# Recognition of an Agaricus bisporus DUF4939 protein by a helical minibinder

A glutamine stood out among the leucines and isoleucines on the long N-terminal helix of the DUF4939 domain-containing protein from Agaricus bisporus. Its amide, able both to donate and to accept hydrogen bonds, offered a polar foothold on a largely hydrophobic stripe. An 88-residue minibinder was modelled against this target, and each variant was built on, and compared with, the best design so far, called the incumbent. All structures and binding effects described here were computed, and none was measured.

Target sequence: MATGQQILDQLNAQQNLIAQLQQQLATLQNNQAQGPPGPQGPTRAPAPQPVVNVSHIDVAKPKIFSGEGRELNVFITACKIYLELKMADREPEDKITWILSYVQGGAAESWKENIMEMIEDNEEEAPASTEELFDSL

Starting binder: MIPEMRFSVAVLEQAISALENNPPDGPQAIELRRLRRTVYAAAANLMNMEMDATAEAERNGTEEEKAALAEIRKSVDEIWEAVMRMLQ

Backbone model:
Amino acid sequence: MATGQQILDQLNAQQNLIAQLQQQLATLQNNQAQGPPGPQGPTRAPAPQPVVNVSHIDVAKPKIFSGEGRELNVFITACKIYLELKMADREPEDKITWILSYVQGGAAESWKENIMEMIEDNEEEAPASTEELFDSL
Amino acid sequence: MIPEMRFSVAVLEQAISALENNPPDGPQAIELRRLRRTVYAAAANLMNMEMDATAEAERNGTEEEKAALAEIRKSVDEIWEAVMRMLQ
């Protein structure tokens, strides 16, 4: 069950993401609609910032995955998004370990234990990338 | 939380349309990659919000709330299909 603080964090993250989407759509529309824009005139508001530092993006961590079928696609997508936005420069082994930290319980527990054993034993079947890990789900 | 989810659906649909209507390798490729990443994050979080809200409404919700969440769920499923197409 989600706590009150978790619900508020989730709502705040969504509101920030939606505001970012609206800014990104406005940027695309401006770039398509006009070539080099003429002077924007003396406006009191500054232009929207053109560059977003990826480390400043508020990205929700995935919820714990326990093996439910409908949740699988949500989990994989949430992991991929977090990895792309927050961990793009990390080694594949670090990314795999991070993904596994969000797998707990249910039907997923035995799958996780098997993957961890393959990694510990340095088996050729162990996933070498996050894509191989997701494919084995 | 229902009004916030409906707003999220509307904005996500606009963003998905923008992604579908623009060439990924064109002069705006960097902006489209940024947009795609933000769409993925917002869609995933919205699905989590809808799942939590639906579970709560089944325990304590009115029939009006359940009906509104069923409509939101349909929209979320359609958004998710579009997101999955973008991953392939």
């Amino acid at each position: 069950m989600a706590t009150g603080q978790q619900i508020l964090d989730q709502l705040n993250a969504q509101q920030n993401l939606i505001a970012q989407l609206q800014q990104q759509l406005a940027t695309l529309q401006n770039n398509q609609a006009q070539g080099p824009p003429g002077p924007q005139g003396p406006t009191r508001a500054p232009a929207p910032q053109p560059v977003v530092n990826v480390s400043h993006i508020d990205v929700a961590k995935p919820k714990i995955f326990s093996g439910e079928g409908r949740e699988l696609n949500v989990f994989i997508t949430a992991c991929k998004i977090y990895l792309e936005l927050k961990m793009a420069d990390r080694e594949p082994e670090d990314k795999i370990t991070w993904i596994l930290s969000y797998v707990q319980g249910g039907a997923a527990e035995s799958w996780k234990e098997n993957i961890m054993e393959m990694i510990e034993d340095n088996e050729e079947e162990a996933p070498a990338s996050t894509e191989e890990l997701f494919d084995s789900l | 939380m229902i009004p916030e989810m409906r707003f999220s659906v509307a904005v996500l649909e606009q963003a998905i349309s923008a992604l579908e209507n623009n060439p990924p390798d064109g002069p705006q490729a960097i902006e489209l990659r940024r947009l795609r990443r933000t769409v993925y994050a917002a869609a995933a979080n919205l699905m989590n919000m809808e799942m939590d809200a639906t579970a709560e409404a089944e325990r304590n919700g009115t029939e009006e709330e359940k009906a509104a969440l069923a409509e939101i769920r349909k929209s979320v499923d359609e958004i998710w299909e579009a997101v999955m197409r973008m991953l392939q």

That glutamine, target Q14, formed hydrogen bonds with binder S8, N45 and the backbone of A42. Further along, binder F7, V11, L12 and A15 of helix 1 covered target I18, L21, Q22 and L25. From helix 2, binder L32, L35, T38 and A41 lay against the stretch from target L17 to L28.

## F7L/A15K/R73P

The first variant altered binder F7, which rested against target I18 and Q22, and A15, which met target L25, along with R73 in helix 3, which had no regular partner. Predicted affinity fell sharply.

The variant could not be placed reliably on the target. Lysine may have been too long and polar for the space beside target L25, and proline may have disrupted helix 3, but the mutations could not be judged separately.

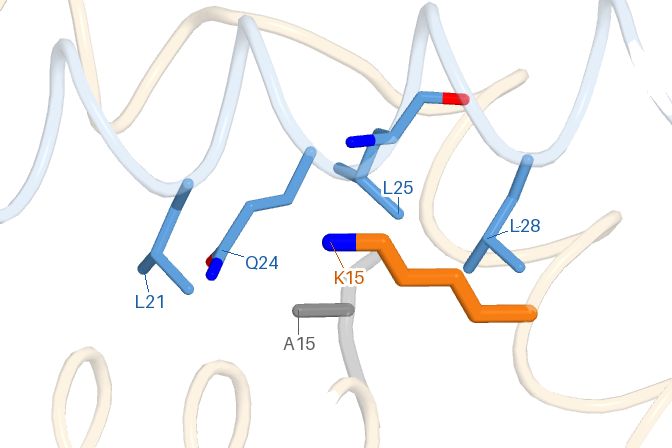
A15K is overlaid on the earlier pose near target L21, Q24, L25 and L28, with the old side chain gray, the new one orange and the target residues blue. Throughout, dashed lines are the polar contacts of just the one model drawn; a bond that most other predictions lack is treated as absent in the text.

## A15S/A18P/L35Y

These mutations surrounded target L25. Binder A15 touched it, A18 grazed it, and L35 reached both it and target Q24 from helix 2. The variant was inferior by the score.

No dependable binding mode emerged. Proline lacks the backbone NH that a helix uses for hydrogen bonding, while serine and tyrosine brought hydroxyls to a nonpolar patch. Any of these could have contributed.

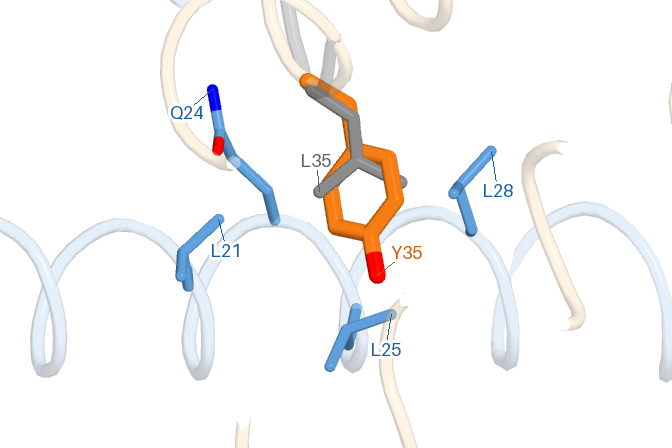
L35Y is superimposed on the earlier pose beside target L21, Q24, L25 and L28.

## S8Y/A42W/M49Y

Aromatic rings were introduced around target Q14. Binder S8 and the A42 backbone had hydrogen-bonded to it, the two residues also touching target I18 and L17 respectively, and M49 of helix 2 had lain across target Q10 and Q14. Predicted affinity fell.

The arrangement of the complex became uncertain. Large rings, especially in place of serine and alanine, plausibly crowded the glutamine and held the helices apart.

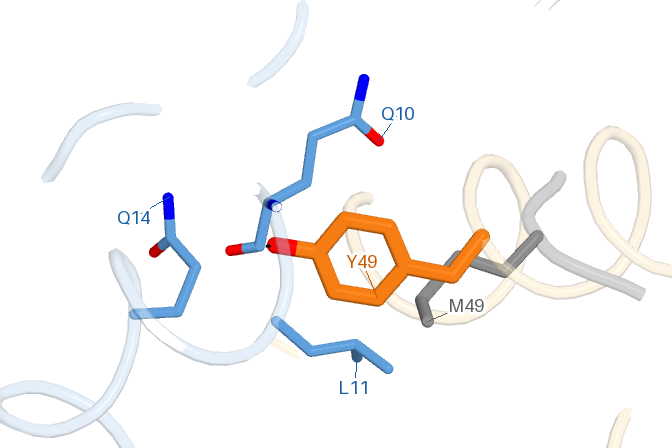
M49Y is shown with target Q10, L11 and Q14.

## A18E

Binder A18, late in helix 1, had only brushed target L25. With glutamate there, predicted affinity was essentially unchanged, and the starting design remained the incumbent.

The binder shifted, bringing both its E18 and its own Q14 against target L25. The position probably lay at the rim, where a side chain can touch leucine with its methylenes and leave its charge in water.

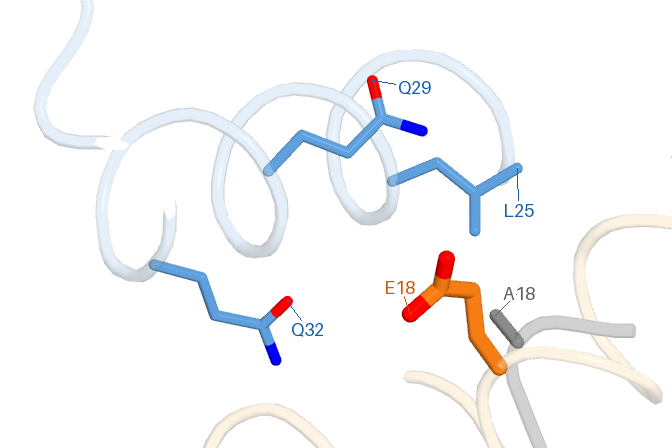
A18E appears beside target L25, Q29 and Q32.

## R34Q/L35K/A42L

In binder helix 2, the R34 backbone had bonded to target Q24, L35 had covered target Q24 and L25, and A42 had sat against target Q14 and L17. Mutating them together gave a variant far inferior by the score.

It had no trustworthy placement. A charge at position 35 and added bulk at 42 were both credible causes.

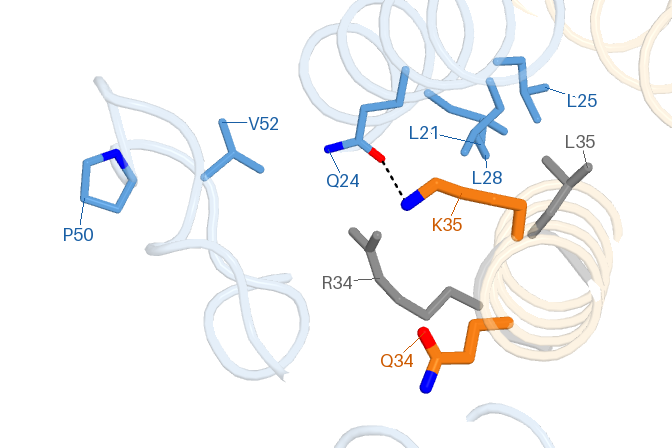
L35K and R34Q are drawn with target L21, Q24, L25, L28, P50 and V52.

## R37H/Y40I/A42H

On the same helix, binder R37 had skimmed target I81, Y40 had made no lasting contact, and A42 had adjoined target Q14 and L17. A steep fall in predicted affinity followed their replacement.

No reliable contacts could be read. Suspicion rested on A42H, since only that position had been closely engaged, although the other mutations were not excluded.

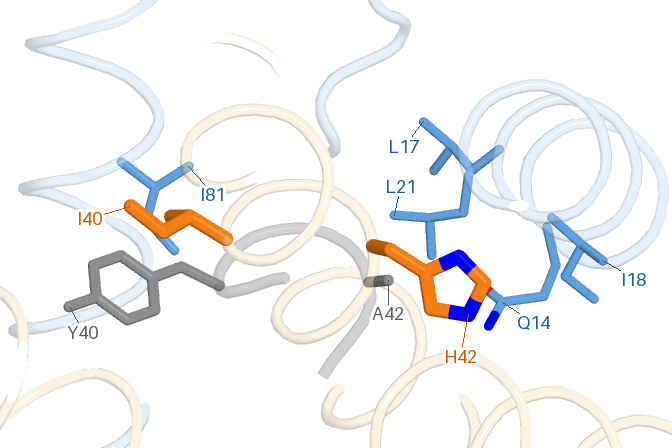
A42H and Y40I are shown among target Q14, L17, I18, L21 and I81.

## L35R

Binder L35, the partner of target Q24 and L25, was now mutated alone. Predicted affinity fell a long way, and the binder lost its defined position.

One mutation here was therefore enough to upset the modelled interface. Together with the tyrosine and lysine variants, this suggested a site suited to a compact aliphatic group, where a longer side chain with a polar tip fitted poorly.

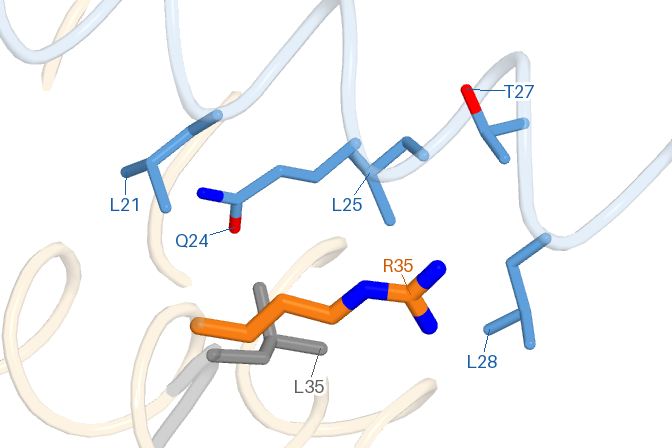
L35R is seen with target L21, Q24, L25, T27 and L28.

## Q14E/M47A/D52L

The binder's Q14, in helix 1, had lightly touched target L25. In helix 2, M47 had no consistent partner and D52 just reached target A2 and Q10. The variant was level with the incumbent by the score and was not retained.

In a shifted pose, binder E14 settled on target L25 and L52 on target A2, while A47 stayed free. This extra peripheral packing brought no evident net benefit.

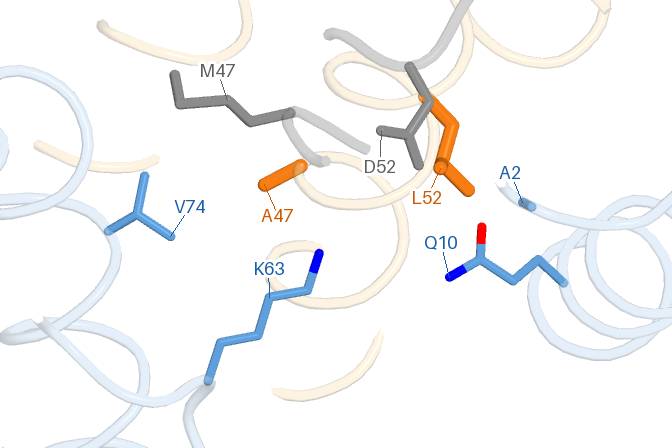
D52L and M47A are displayed with target A2, Q10, K63 and V74.

## A42F

Phenylalanine alone replaced binder A42, which had touched target L17 and bonded through its backbone to target Q14. By the score, the result was greatly inferior.

No convincing complex formed. Tryptophan, leucine and histidine had each accompanied a loss here, and this variant isolated the position. A backbone hydrogen bond requires close approach, which a methyl group probably allowed and larger groups obstructed.

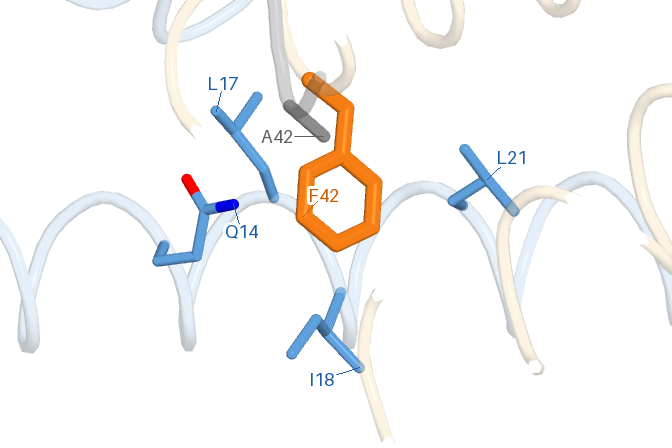
A42F is pictured with target Q14, L17, I18 and L21.

## N22L/A41M/D77Q

Binder N22, in the loop after helix 1, had hydrogen-bonded to target Q32. A41 had rested on target L17, and D77 of helix 3 had been unengaged. Predicted affinity held steady, so the starting design stayed in place.

The pose moved. Binder L22 met target L28, whose backbone gained a hydrogen bond from binder Q28, while M41 kept the contact with target L17 and Q77 found none. The new interactions may simply have offset the lost one.

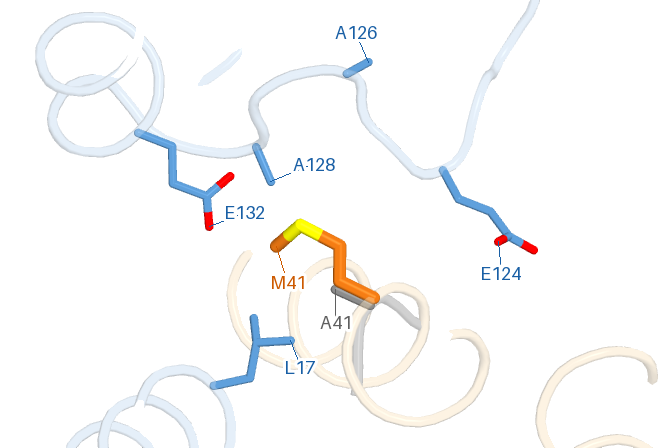
A41M, with the old binder laid onto the new pose, is shown near target L17, E124, A126, A128 and E132.

## A10R/R34N/R73A

Of these binder residues, only R34 had a steady contact, its backbone hydrogen bond to target Q24. A10 lay in helix 1 and R73 in helix 3. Predicted affinity rose markedly, and the variant became the incumbent.

N34 preserved the backbone bond, and neither R10 nor A73 engaged the target. The pose changed, however. Binder Q28 left target N31 and bonded to target Q32 and the L28 backbone, while binder Y40 reached target E84 on another helix. The mutated residues' own contacts did not explain the gain, and no single mutation could be credited.

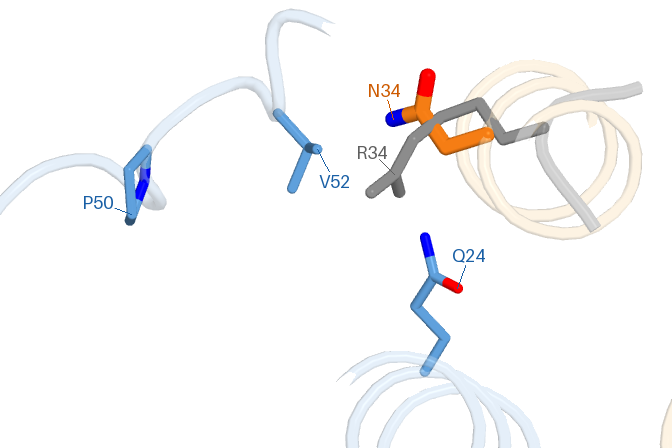
R34N is shown alongside target Q24, P50 and V52.

## M84E

In the new incumbent, binder M84 of helix 3 leaned on target T77. The glutamate variant proved far superior by the score and was carried forward.

Binder E84 still touched target T77 and added a hydrogen bond to target N73. Elsewhere, binder M51 came against target K63. Glutamate apparently suited this polar surface because its methylenes preserved the packing while its carboxylate accepted hydrogen bonds much better than methionine could.

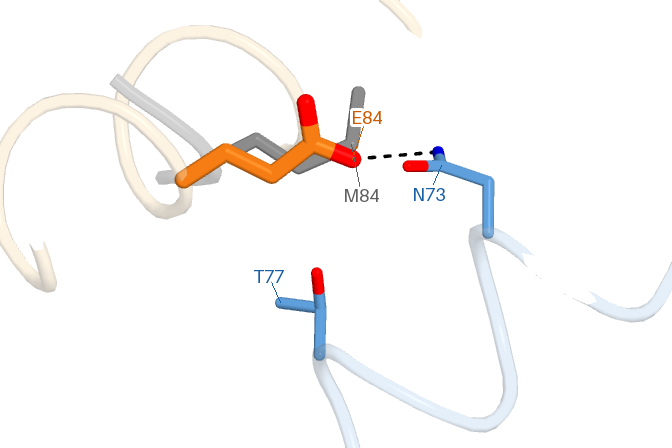
M84E is drawn next to target N73 and T77.

## F7Q

The ring of binder F7 had lain over target I18 and Q22. Exchanging it for glutamine left predicted affinity about where it was, and the incumbent kept phenylalanine.

Q7 made only glancing contact with the same pair. The aromatic packing therefore seemed to contribute little in this design.

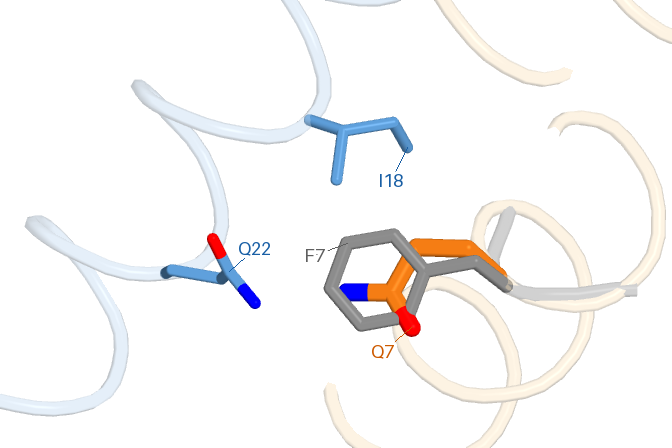
F7Q is presented with target I18 and Q22.

## V11E/Q14Y/M51T

Binder V11 had nestled among target I18, L21 and Q22, binder Q14 had grazed target L25, and M51 of helix 2 had met target K63. Predicted affinity fell heavily.

The binder moved, and neither E11 nor Y14 held a contact. T51 only skirted target K63 and E71, and binder F7 parted from target Q22. The cost of burying a carboxylate in the hydrophobic stripe made V11E the likeliest cause, though it was not tested alone.

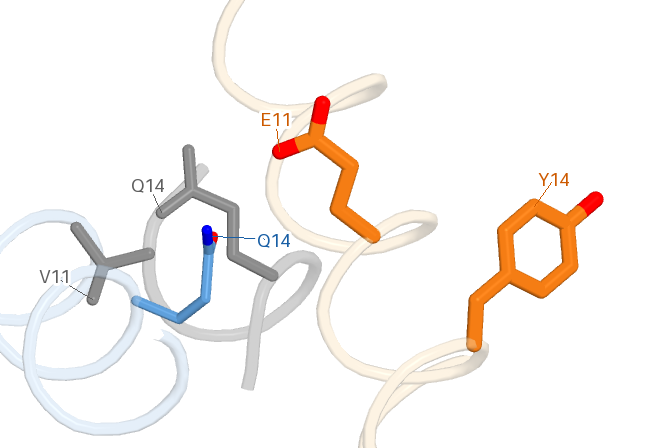
V11E and Q14Y, with the old binder laid onto the new pose, appear with the target's Q14.

## Q28N/E58A/W80R

Binder loop residue Q28 had touched target L28 and bonded to its backbone and to target Q32. E58 of helix 2 had been free, and W80 of helix 3 had spread over target V74, T77, A78 and I81. This variant was superior by the score and replaced the incumbent.

N28 stayed on target L28 and bonded to target N31, and A58 remained free. R80 lay along target N73, V74 and T77, hydrogen-bonding to the threonine. Binder M47 gained target T77 and A78, and binder E50 formed a salt bridge with target R70, although binder E84 lost its bond to target N73. Arginine may have matched the polar side of this patch while M47 took over some nonpolar coverage, but the gain belonged to the combination.

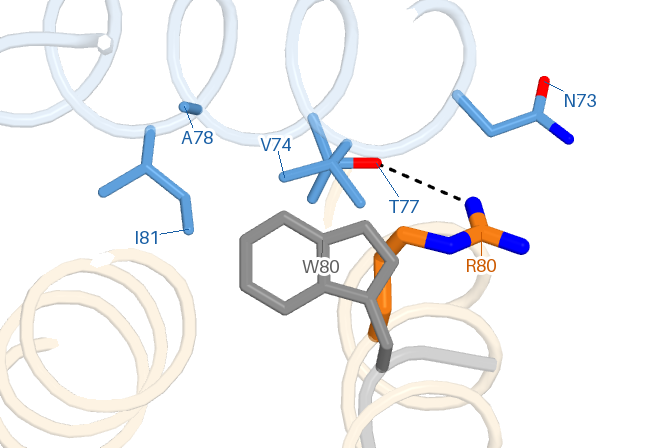
W80R is shown against target N73, V74, T77, A78 and I81.

## R80M

Methionine next replaced binder R80, which had contacted target N73 and V74 and hydrogen-bonded to target T77. Predicted affinity fell, and arginine was retained.

M80 touched only target T77. Binder M47 also lost that threonine, E50 its salt bridge to target R70, and D52 a hydrogen bond to target Q10. Arginine's reach and polar tip seemed to serve better here than hydrophobicity, a reading also consistent with the earlier replacement of tryptophan.

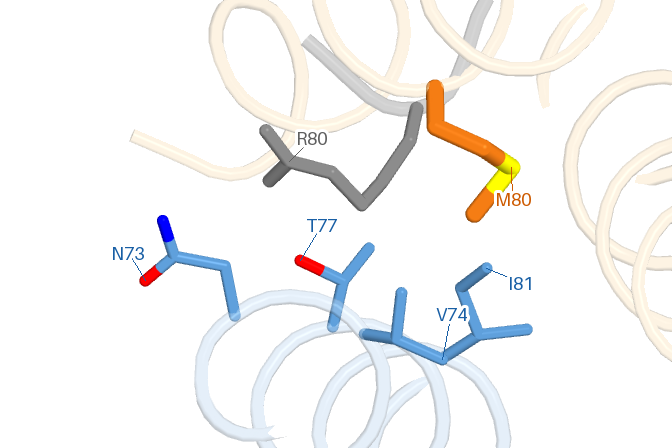
R80M is viewed with target N73, V74, T77 and I81.

## D77A

Binder D77 of helix 3 had been in marginal contact with target R70. Shortening it to alanine made no appreciable difference by the score, and the incumbent stood.

A77 had no stable partner. Binder M51 gained target E71, while the bridge between binder E50 and target R70 disappeared. That ion pair was apparently dispensable, or its loss was compensated.

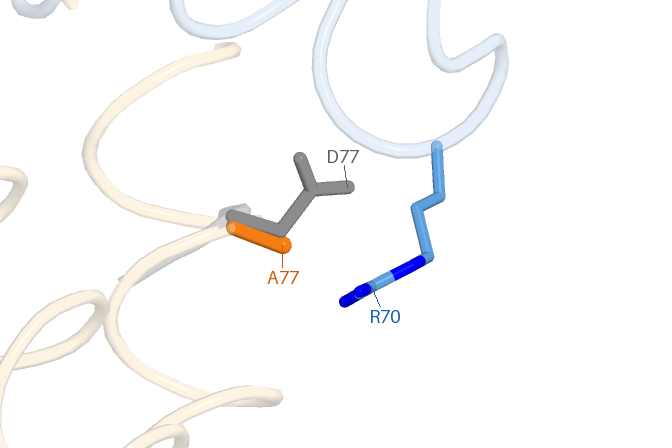
D77A is shown near target R70.

## The resulting design: A10R/Q28N/R34N/E58A/R73A/W80R/M84E

The best design overall combined A10R/R34N/R73A, M84E and Q28N/E58A/W80R. Its predicted affinity was far above that of the start, and its interface was modelled with confidence.

Final binder: MIPEMRFSVRVLEQAISALENNPPDGPNAIELRNLRRTVYAAAANLMNMEMDATAEAARNGTEEEKAALAEIAKSVDEIREAVERMLQ

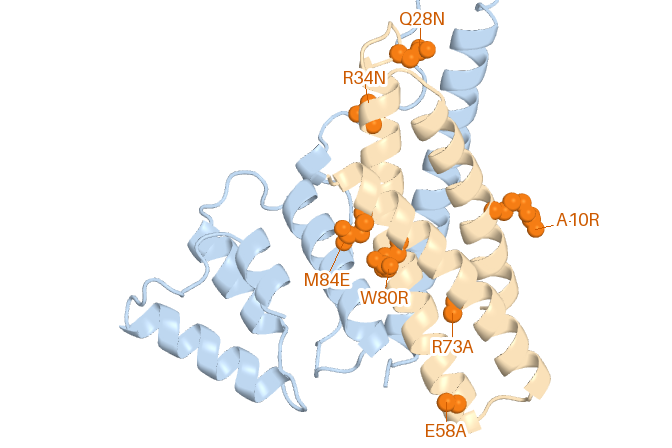
The final complex is shown with the target pale blue, the binder pale orange and the side chains that differ from the start as orange spheres.

## What the predictions favored

Along the target's N-terminal helix, the predictions favored a close, largely aliphatic fit. The clearest preferences were for alanine at binder position 42, against target Q14 and L17, and leucine at 35, against target Q24 and L25. Small nonpolar residues at 11 and 15 had support only from combined mutations. Binder S8, T38 and N45 supplied hydrogen bonds to the target's glutamines, though none was tested alone.

On the second surface, from target R70 to L85, the favored side chains could both pack and hydrogen-bond. Binder R80 and E84 each bonded to target T77 in the final model, and the glutamate also paired with target K80. Binder Y40, A44, M47, M51 and V83 covered the neighboring nonpolar patch around target V74, A78 and I81.

Mutations at binder positions 7, 18 and 77 made little predicted difference. The predictions argued against bulk at 42, positive charge at 35 and methionine in place of arginine at 80, and less directly against charge at 11 or 15 and proline within the helices.